Client: What surface does this minibinder cover on its target, a two-component response regulator from Cytophagales?

The target is: MKKLNSILLVDDDAICSWINRVMLEEMKVAQTVACINDGKSAIEYLQNGCCNPDATPNACPDLIFLDLNMPGVDGFEVLEKLRETKGCESFSAEKIVVLTTSMHQKDLEKANNYNVYGYLIKPLTEAKINGILEGFMERLQQKNSEQKEKPNNTLPPDRHSTDRPAGAVNPLKENKLK

The starting binder is: SNFSDAQLESMAKQLLKRSSRKEIVEMANAVAKVPLSEERRQQLIKLAEKLEAAIPKSDKVFRRNLKNFLRALNEKHQ

Here is the predicted structure of the unmutated complex.
Amino acid sequence: MKKLNSILLVDDDAICSWINRVMLEEMKVAQTVACINDGKSAIEYLQNGCCNPDATPNACPDLIFLDLNMPGVDGFEVLEKLRETKGCESFSAEKIVVLTTSMHQKDLEKANNYNVYGYLIKPLTEAKINGILEGFMERLQQKNSEQKEKPNNTLPPDRHSTDRPAGAVNPLKENKLK
Amino acid sequence: SNFSDAQLESMAKQLLKRSSRKEIVEMANAVAKVPLSEERRQQLIKLAEKLEAAIPKSDKVFRRNLKNFLRALNEKHQ
Repeated sequence: MKKLNSILLVDDDAICSWINRVMLEEMKVAQTVACINDGKSAIEYLQNGCCNPDATPNACPDLIFLDLNMPGVDGFEVLEKLRETKGCESFSAEKIVVLTTSMHQKDLEKANNYNVYGYLIKPLTEAKINGILEGFMERLQQKNSEQKEKPNNTLPPDRHSTDRPAGAVNPLKENKLK
Repeated sequence: SNFSDAQLESMAKQLLKRSSRKEIVEMANAVAKVPLSEERRQQLIKLAEKLEAAIPKSDKVFRRNLKNFLRALNEKHQ
């Protein structure tokens, strides 16, 4: 199975982050796994790595797990700040998976407005991680194939979408849920 | 990869302060199902022992869940 280059975990609970990092590393799904424990630091990290044209090639994580419930700057504020930052126009929230403790419909609708890739109810488990990665890795393979063709500027996508309506990574559903 | 005994004790106390018993048990169950290196398995065993030492003896449900977690970690392979 191919590995991602990097995964970022953003969660203010450093011990829970460590346990989730252990899981991801032992599952061998990425070359590196990094943890950030507050939203302000997450914004700075992502701005410097994903929104700076001089950043090194691996500075932007391939996949980001972002906890919504953090004191101070919360996960929605991270999403909003990235969206409003000049220079981040090419950053796509489609590499962000939101972590939540429950399926509150208001939070799902709010997250959908940012076009995040998906969301998971905590705790992270091997099955949930594999479910996210399976679709995510297919999308990366499709992008690699597209490097051989010129992308058509007027068109979207990524075909990741095996389930398409991409813009609607419709958080209403589907996944497992529970 | 190598937290000291004092660090593990501090980590256990922080988990108990910031997370519910239910959340800790759910996280423990999830990590126990992943194939763990021996080093990480031992770190998790020590953390669970510090959690057990930090709670009242009357917390019987949580103690049972910690014993189940320790048993799962000790039985394994991988």

Consultant: A largely hydrophobic helical face and neighbouring loops, edged with charged residues. All structures and binding outcomes here are computed predictions, not measurements.

Client: Call the best design so far the parent, and compare each mutant with it. What does isoleucine in place of binder Leu15, which rests against target Ile15, do to affinity?

Consultant: It reduces predicted affinity, so leucine stays. Isoleucine touches the same residue, leaving the loss unexplained by contacts.

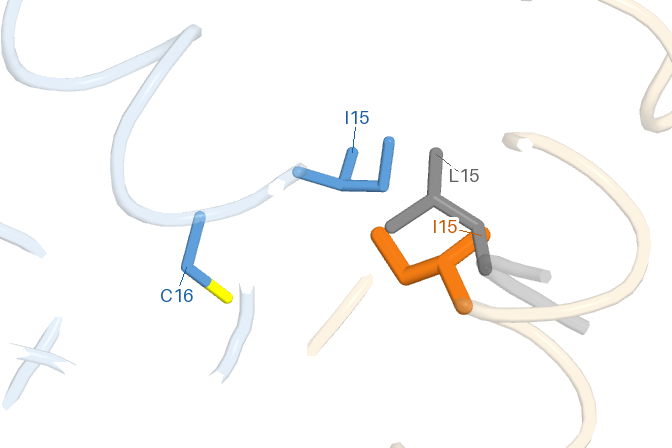
Isoleucine (orange) in place of Leu15 (gray), with target Ile15 and Cys16 (blue). In every panel, a dashed line is a polar contact in that particular model; the text goes by what most predictions agree on, which may be fewer bonds.

Client: How does aspartate in place of binder Ser1, a loop residue without a steady contact, change binding?

Consultant: It greatly boosts modelled binding, and this mutant becomes the parent. Aspartate hydrogen-bonds to target Trp18 and forms a salt bridge with Arg21, apparently outweighing repulsion from target Glu25.

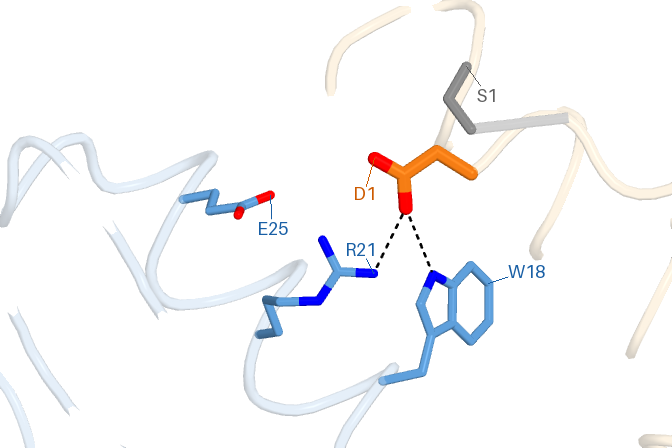
Aspartate in place of Ser1, with target Trp18, Arg21 and Glu25.

Client: Binder Met27, in helix 2, lies against target Cys16. How would you classify isoleucine in its place?

Consultant: Strongly detrimental in the prediction, so methionine stays. Isoleucine meets target Ile19 and Pro123 instead; its shorter, branched chain probably cannot reach Cys16.

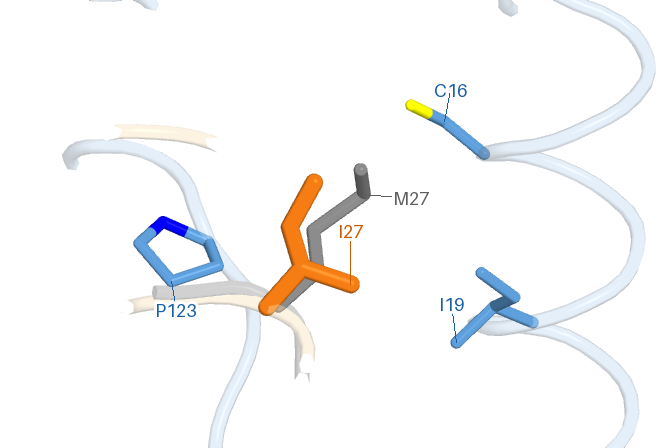
Isoleucine in place of Met27, with target Cys16, Ile19 and Pro123.

Client: What affinity change is expected with glycine in place of binder Lys33, which grazes target Glu126 from helix 2?

Consultant: None to speak of, and the parent stands. Glycine's contact is equally marginal, suggesting the lysine contributes little.

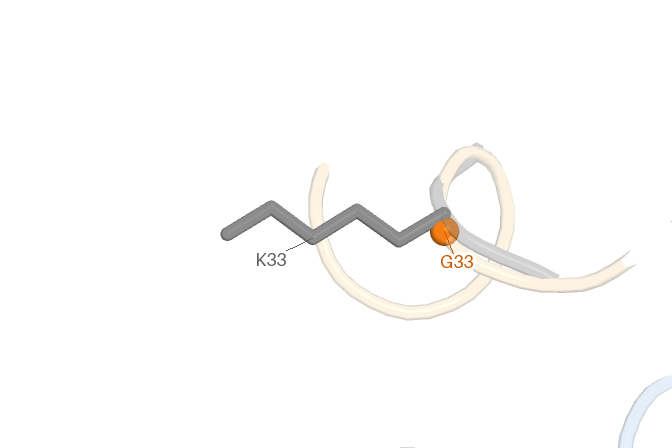
Glycine in place of Lys33, with no target residue near enough to draw.

Client: Briefly, phenylalanine in place of binder Leu44, which meets target Trp18 from helix 3?

Consultant: It improves predicted binding and is carried forward. The ring touches target Trp18, Ile19 and Val22, probably filling this hydrophobic patch better, although binder Val31 loses contact with Ile19.

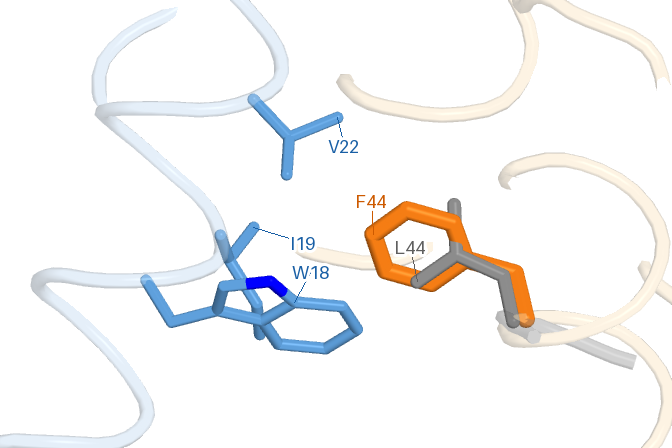
Phenylalanine in place of Leu44, with target Trp18, Ile19 and Val22.

Client: Could lysine in place of binder Phe3, a loop residue also against target Trp18, strengthen binding?

Consultant: No, it is predicted to weaken it, so phenylalanine stays. Lysine still meets Trp18 but presumably suits it less than an aromatic ring does. Binder Ser37 also loses a hydrogen bond to target Glu26.

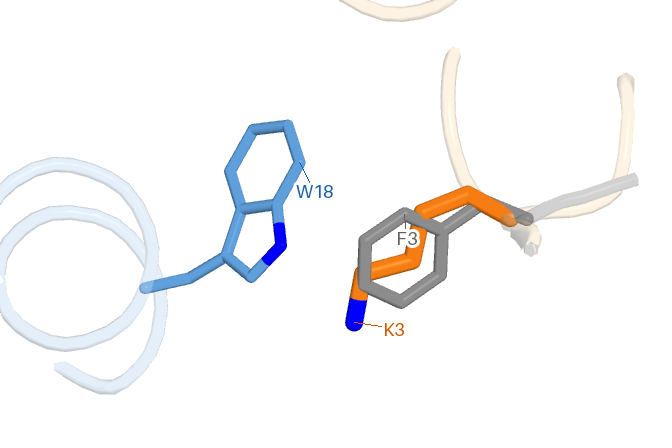
Lysine in place of Phe3, with target Trp18.

Client: The binder's own Glu26, in helix 2, leans on target Pro123. What does tyrosine in its place do?

Consultant: It sharply reduces computed affinity and is dropped. Tyrosine still touches Pro123, and binder Met27 gains contact with target Ile19. Neither explains the loss, though the ring may be too bulky.

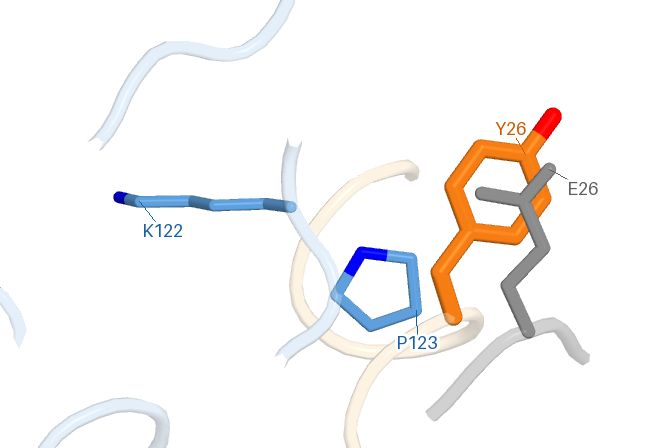
Tyrosine in place of binder Glu26, with target Lys122 and Pro123.

Client: How does binding change with valine in place of binder Asp1, which hydrogen-bonds to target Trp18 in the parent?

Consultant: Modelled binding erodes, so aspartate stays. Valine makes no lasting contact, probably because its side chain cannot hydrogen-bond.

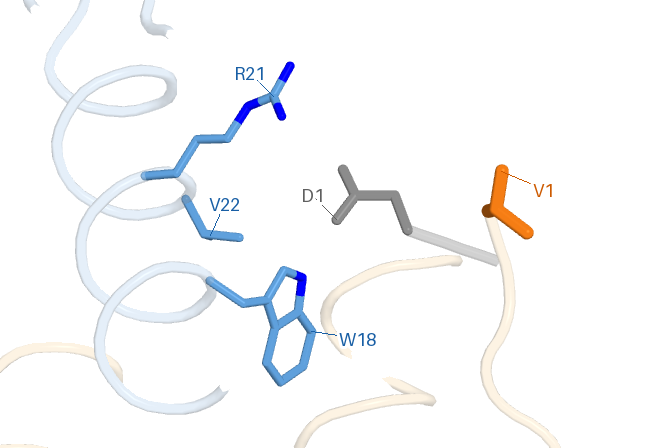
Valine in place of Asp1, with target Trp18, Arg21 and Val22.

Client: And tryptophan in place of that same Asp1: enhancing, neutral or detrimental?

Consultant: Highly detrimental, by prediction, and the parent stands. Tryptophan lies against target Trp18 and Val22 without the hydrogen bond. Together with serine and valine, it suggests that this position benefits from a carboxylate more than from hydrophobic contact.

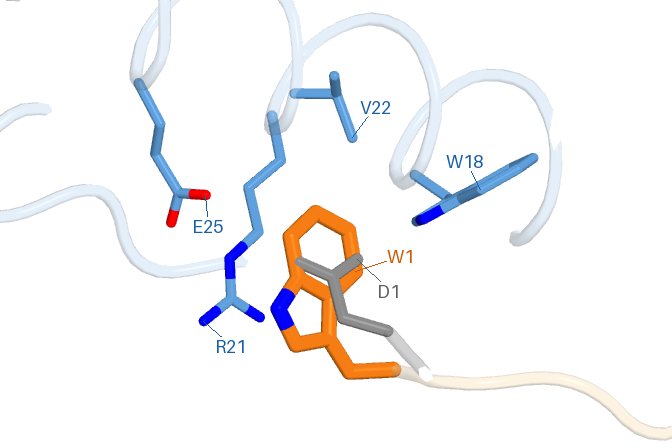
Tryptophan in place of Asp1, with target Trp18, Arg21, Val22 and Glu25.

Client: Binder Ser37, in a loop, hydrogen-bonds to target Glu26 through both backbone and side chain. What affinity change is expected with lysine in its place?

Consultant: Essentially none, so serine stays. Lysine keeps the backbone bond and rests against that glutamate, perhaps offsetting the lost side-chain bond.

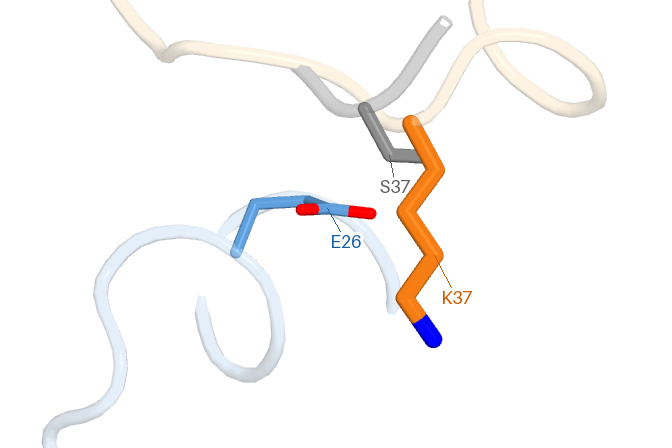
Lysine in place of Ser37, with target Glu26.

Client: Binder Arg40, in helix 3, touches target Val22 and forms salt bridges with target Glu25 and Glu26, close to the like-charged Arg21. Briefly, glutamate in its place?

Consultant: It severely impairs predicted binding, so arginine stays. This mutant cannot be placed reliably on the target, so its contacts are unknown. Repulsion from the target's glutamates is a likely cause.

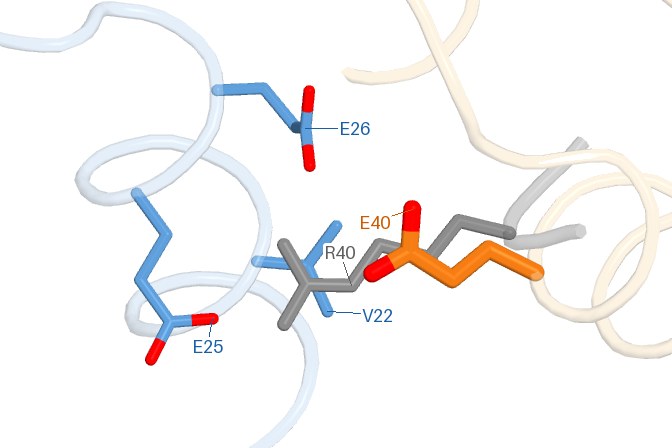
Glutamate in place of Arg40, with target Val22, Glu25 and Glu26.

Client: Could asparagine in place of binder Glu26, against target Pro123, boost binding?

Consultant: No, predicted binding stays about level, and glutamate remains. Asparagine keeps the Pro123 contact. Given the tyrosine result, size seems to matter more here than charge.

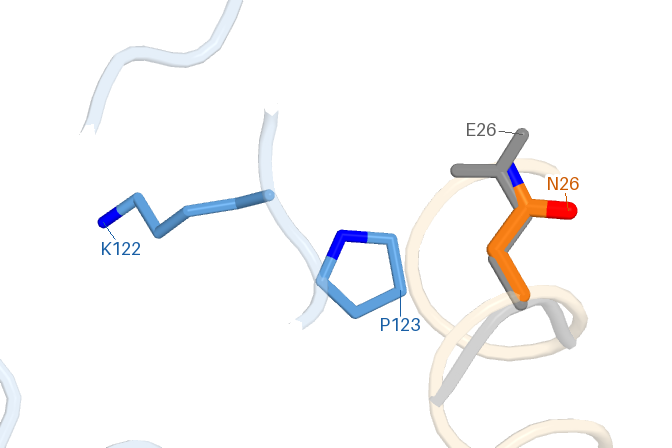
Asparagine in place of binder Glu26, with target Lys122 and Pro123.

Client: What does arginine in place of binder Val34, a loop residue against target Met23, do to affinity?

Consultant: It greatly reduces computed affinity, so valine stays. Arginine touches target Glu26 and Met27, hydrogen-bonds to that glutamate's backbone and forms a salt bridge with target Glu126. But it leaves Met23, and binder Ser37 loses its hydrogen bonds to target Glu26. Those losses probably outweigh the gains.

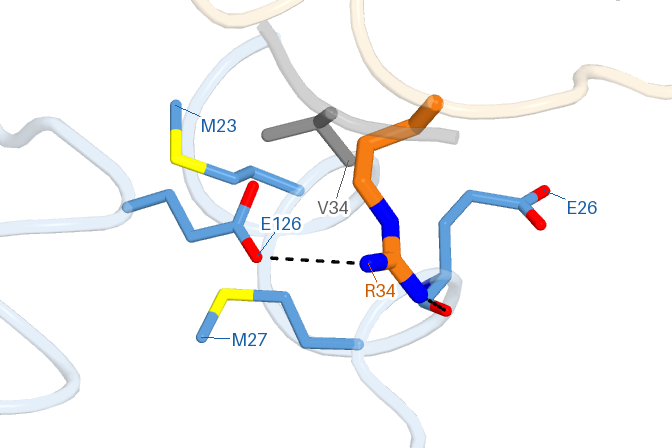
Arginine in place of Val34, with target Met23, Glu26, Met27 and Glu126.

Client: Binder Ala30, in helix 2, sits against target Met23 and Thr125. How does lysine in its place change binding?

Consultant: It badly erodes modelled binding, so alanine stays. Lysine only brushes target Pro123 and Thr125. Binder Met27 and Val31 gain contact with target Ile19, while binder Val34 shifts from target Met23 to Glu26 and binder Ser37 loses its hydrogen bonds. The long chain probably displaces a close-fitting interface.

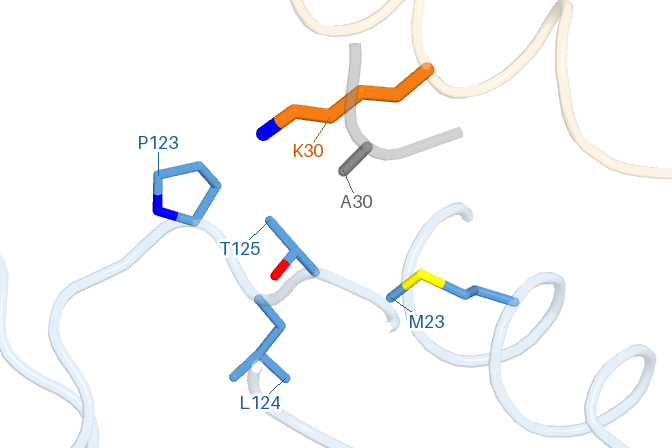
Lysine in place of Ala30, with target Met23, Pro123, Leu124 and Thr125.

Client: How would you classify histidine in place of binder Ser19, a loop residue that scarcely reaches target Asp13?

Consultant: Enhancing, by prediction, and this mutant becomes the parent. Histidine hydrogen-bonds to Asp13, probably spanning a gap too wide for serine.

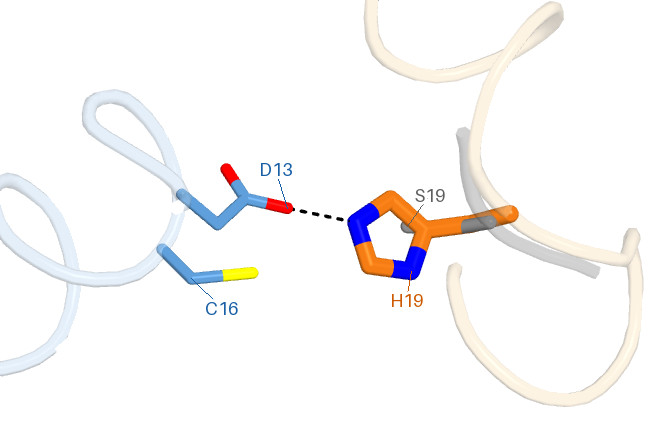
Histidine in place of Ser19, with target Asp13 and Cys16.

Client: Which design comes out best overall?

Consultant: The one combining the swaps to Asp1, His19 and Phe44. It is predicted to bind far better than the starting binder, with a confidently modelled interface.

Its sequence is: DNFSDAQLESMAKQLLKRHSRKEIVEMANAVAKVPLSEERRQQFIKLAEKLEAAIPKSDKVFRRNLKNFLRALNEKHQ

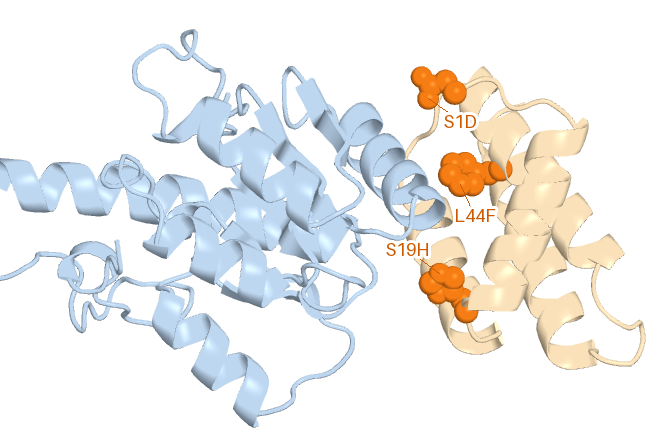
The final complex, with the target pale blue, the binder pale orange and the swapped side chains as orange spheres.

Client: So what does this target want from a binder?

Consultant: The predictions favor a hydrophobic centre, with aromatic rings at binder positions 3 and 44 against target Trp18, the latter also covering Ile19 and Val22. They favor leucine at binder position 15 against target Ile15, flexible methionine at 27 against target Cys16, and compact nonpolar residues at 30 and 34 against target Met23.

Around the rim, they favor complementary polar groups: binder Asp1 near target Trp18 and Arg21, binder His19 beside target Asp13, and binder Arg40 facing target Glu25 and Glu26, with the backbone at binder position 37 also holding that Glu26.

The binder appears to tolerate asparagine at 26, glycine at 33 and lysine at 37. The predictions argue against hydrophobic residues at 1, lysine at 3, isoleucine at 15 or 27, a bulky ring at 26, long charged chains at 30 or 34, and negative charge at 40.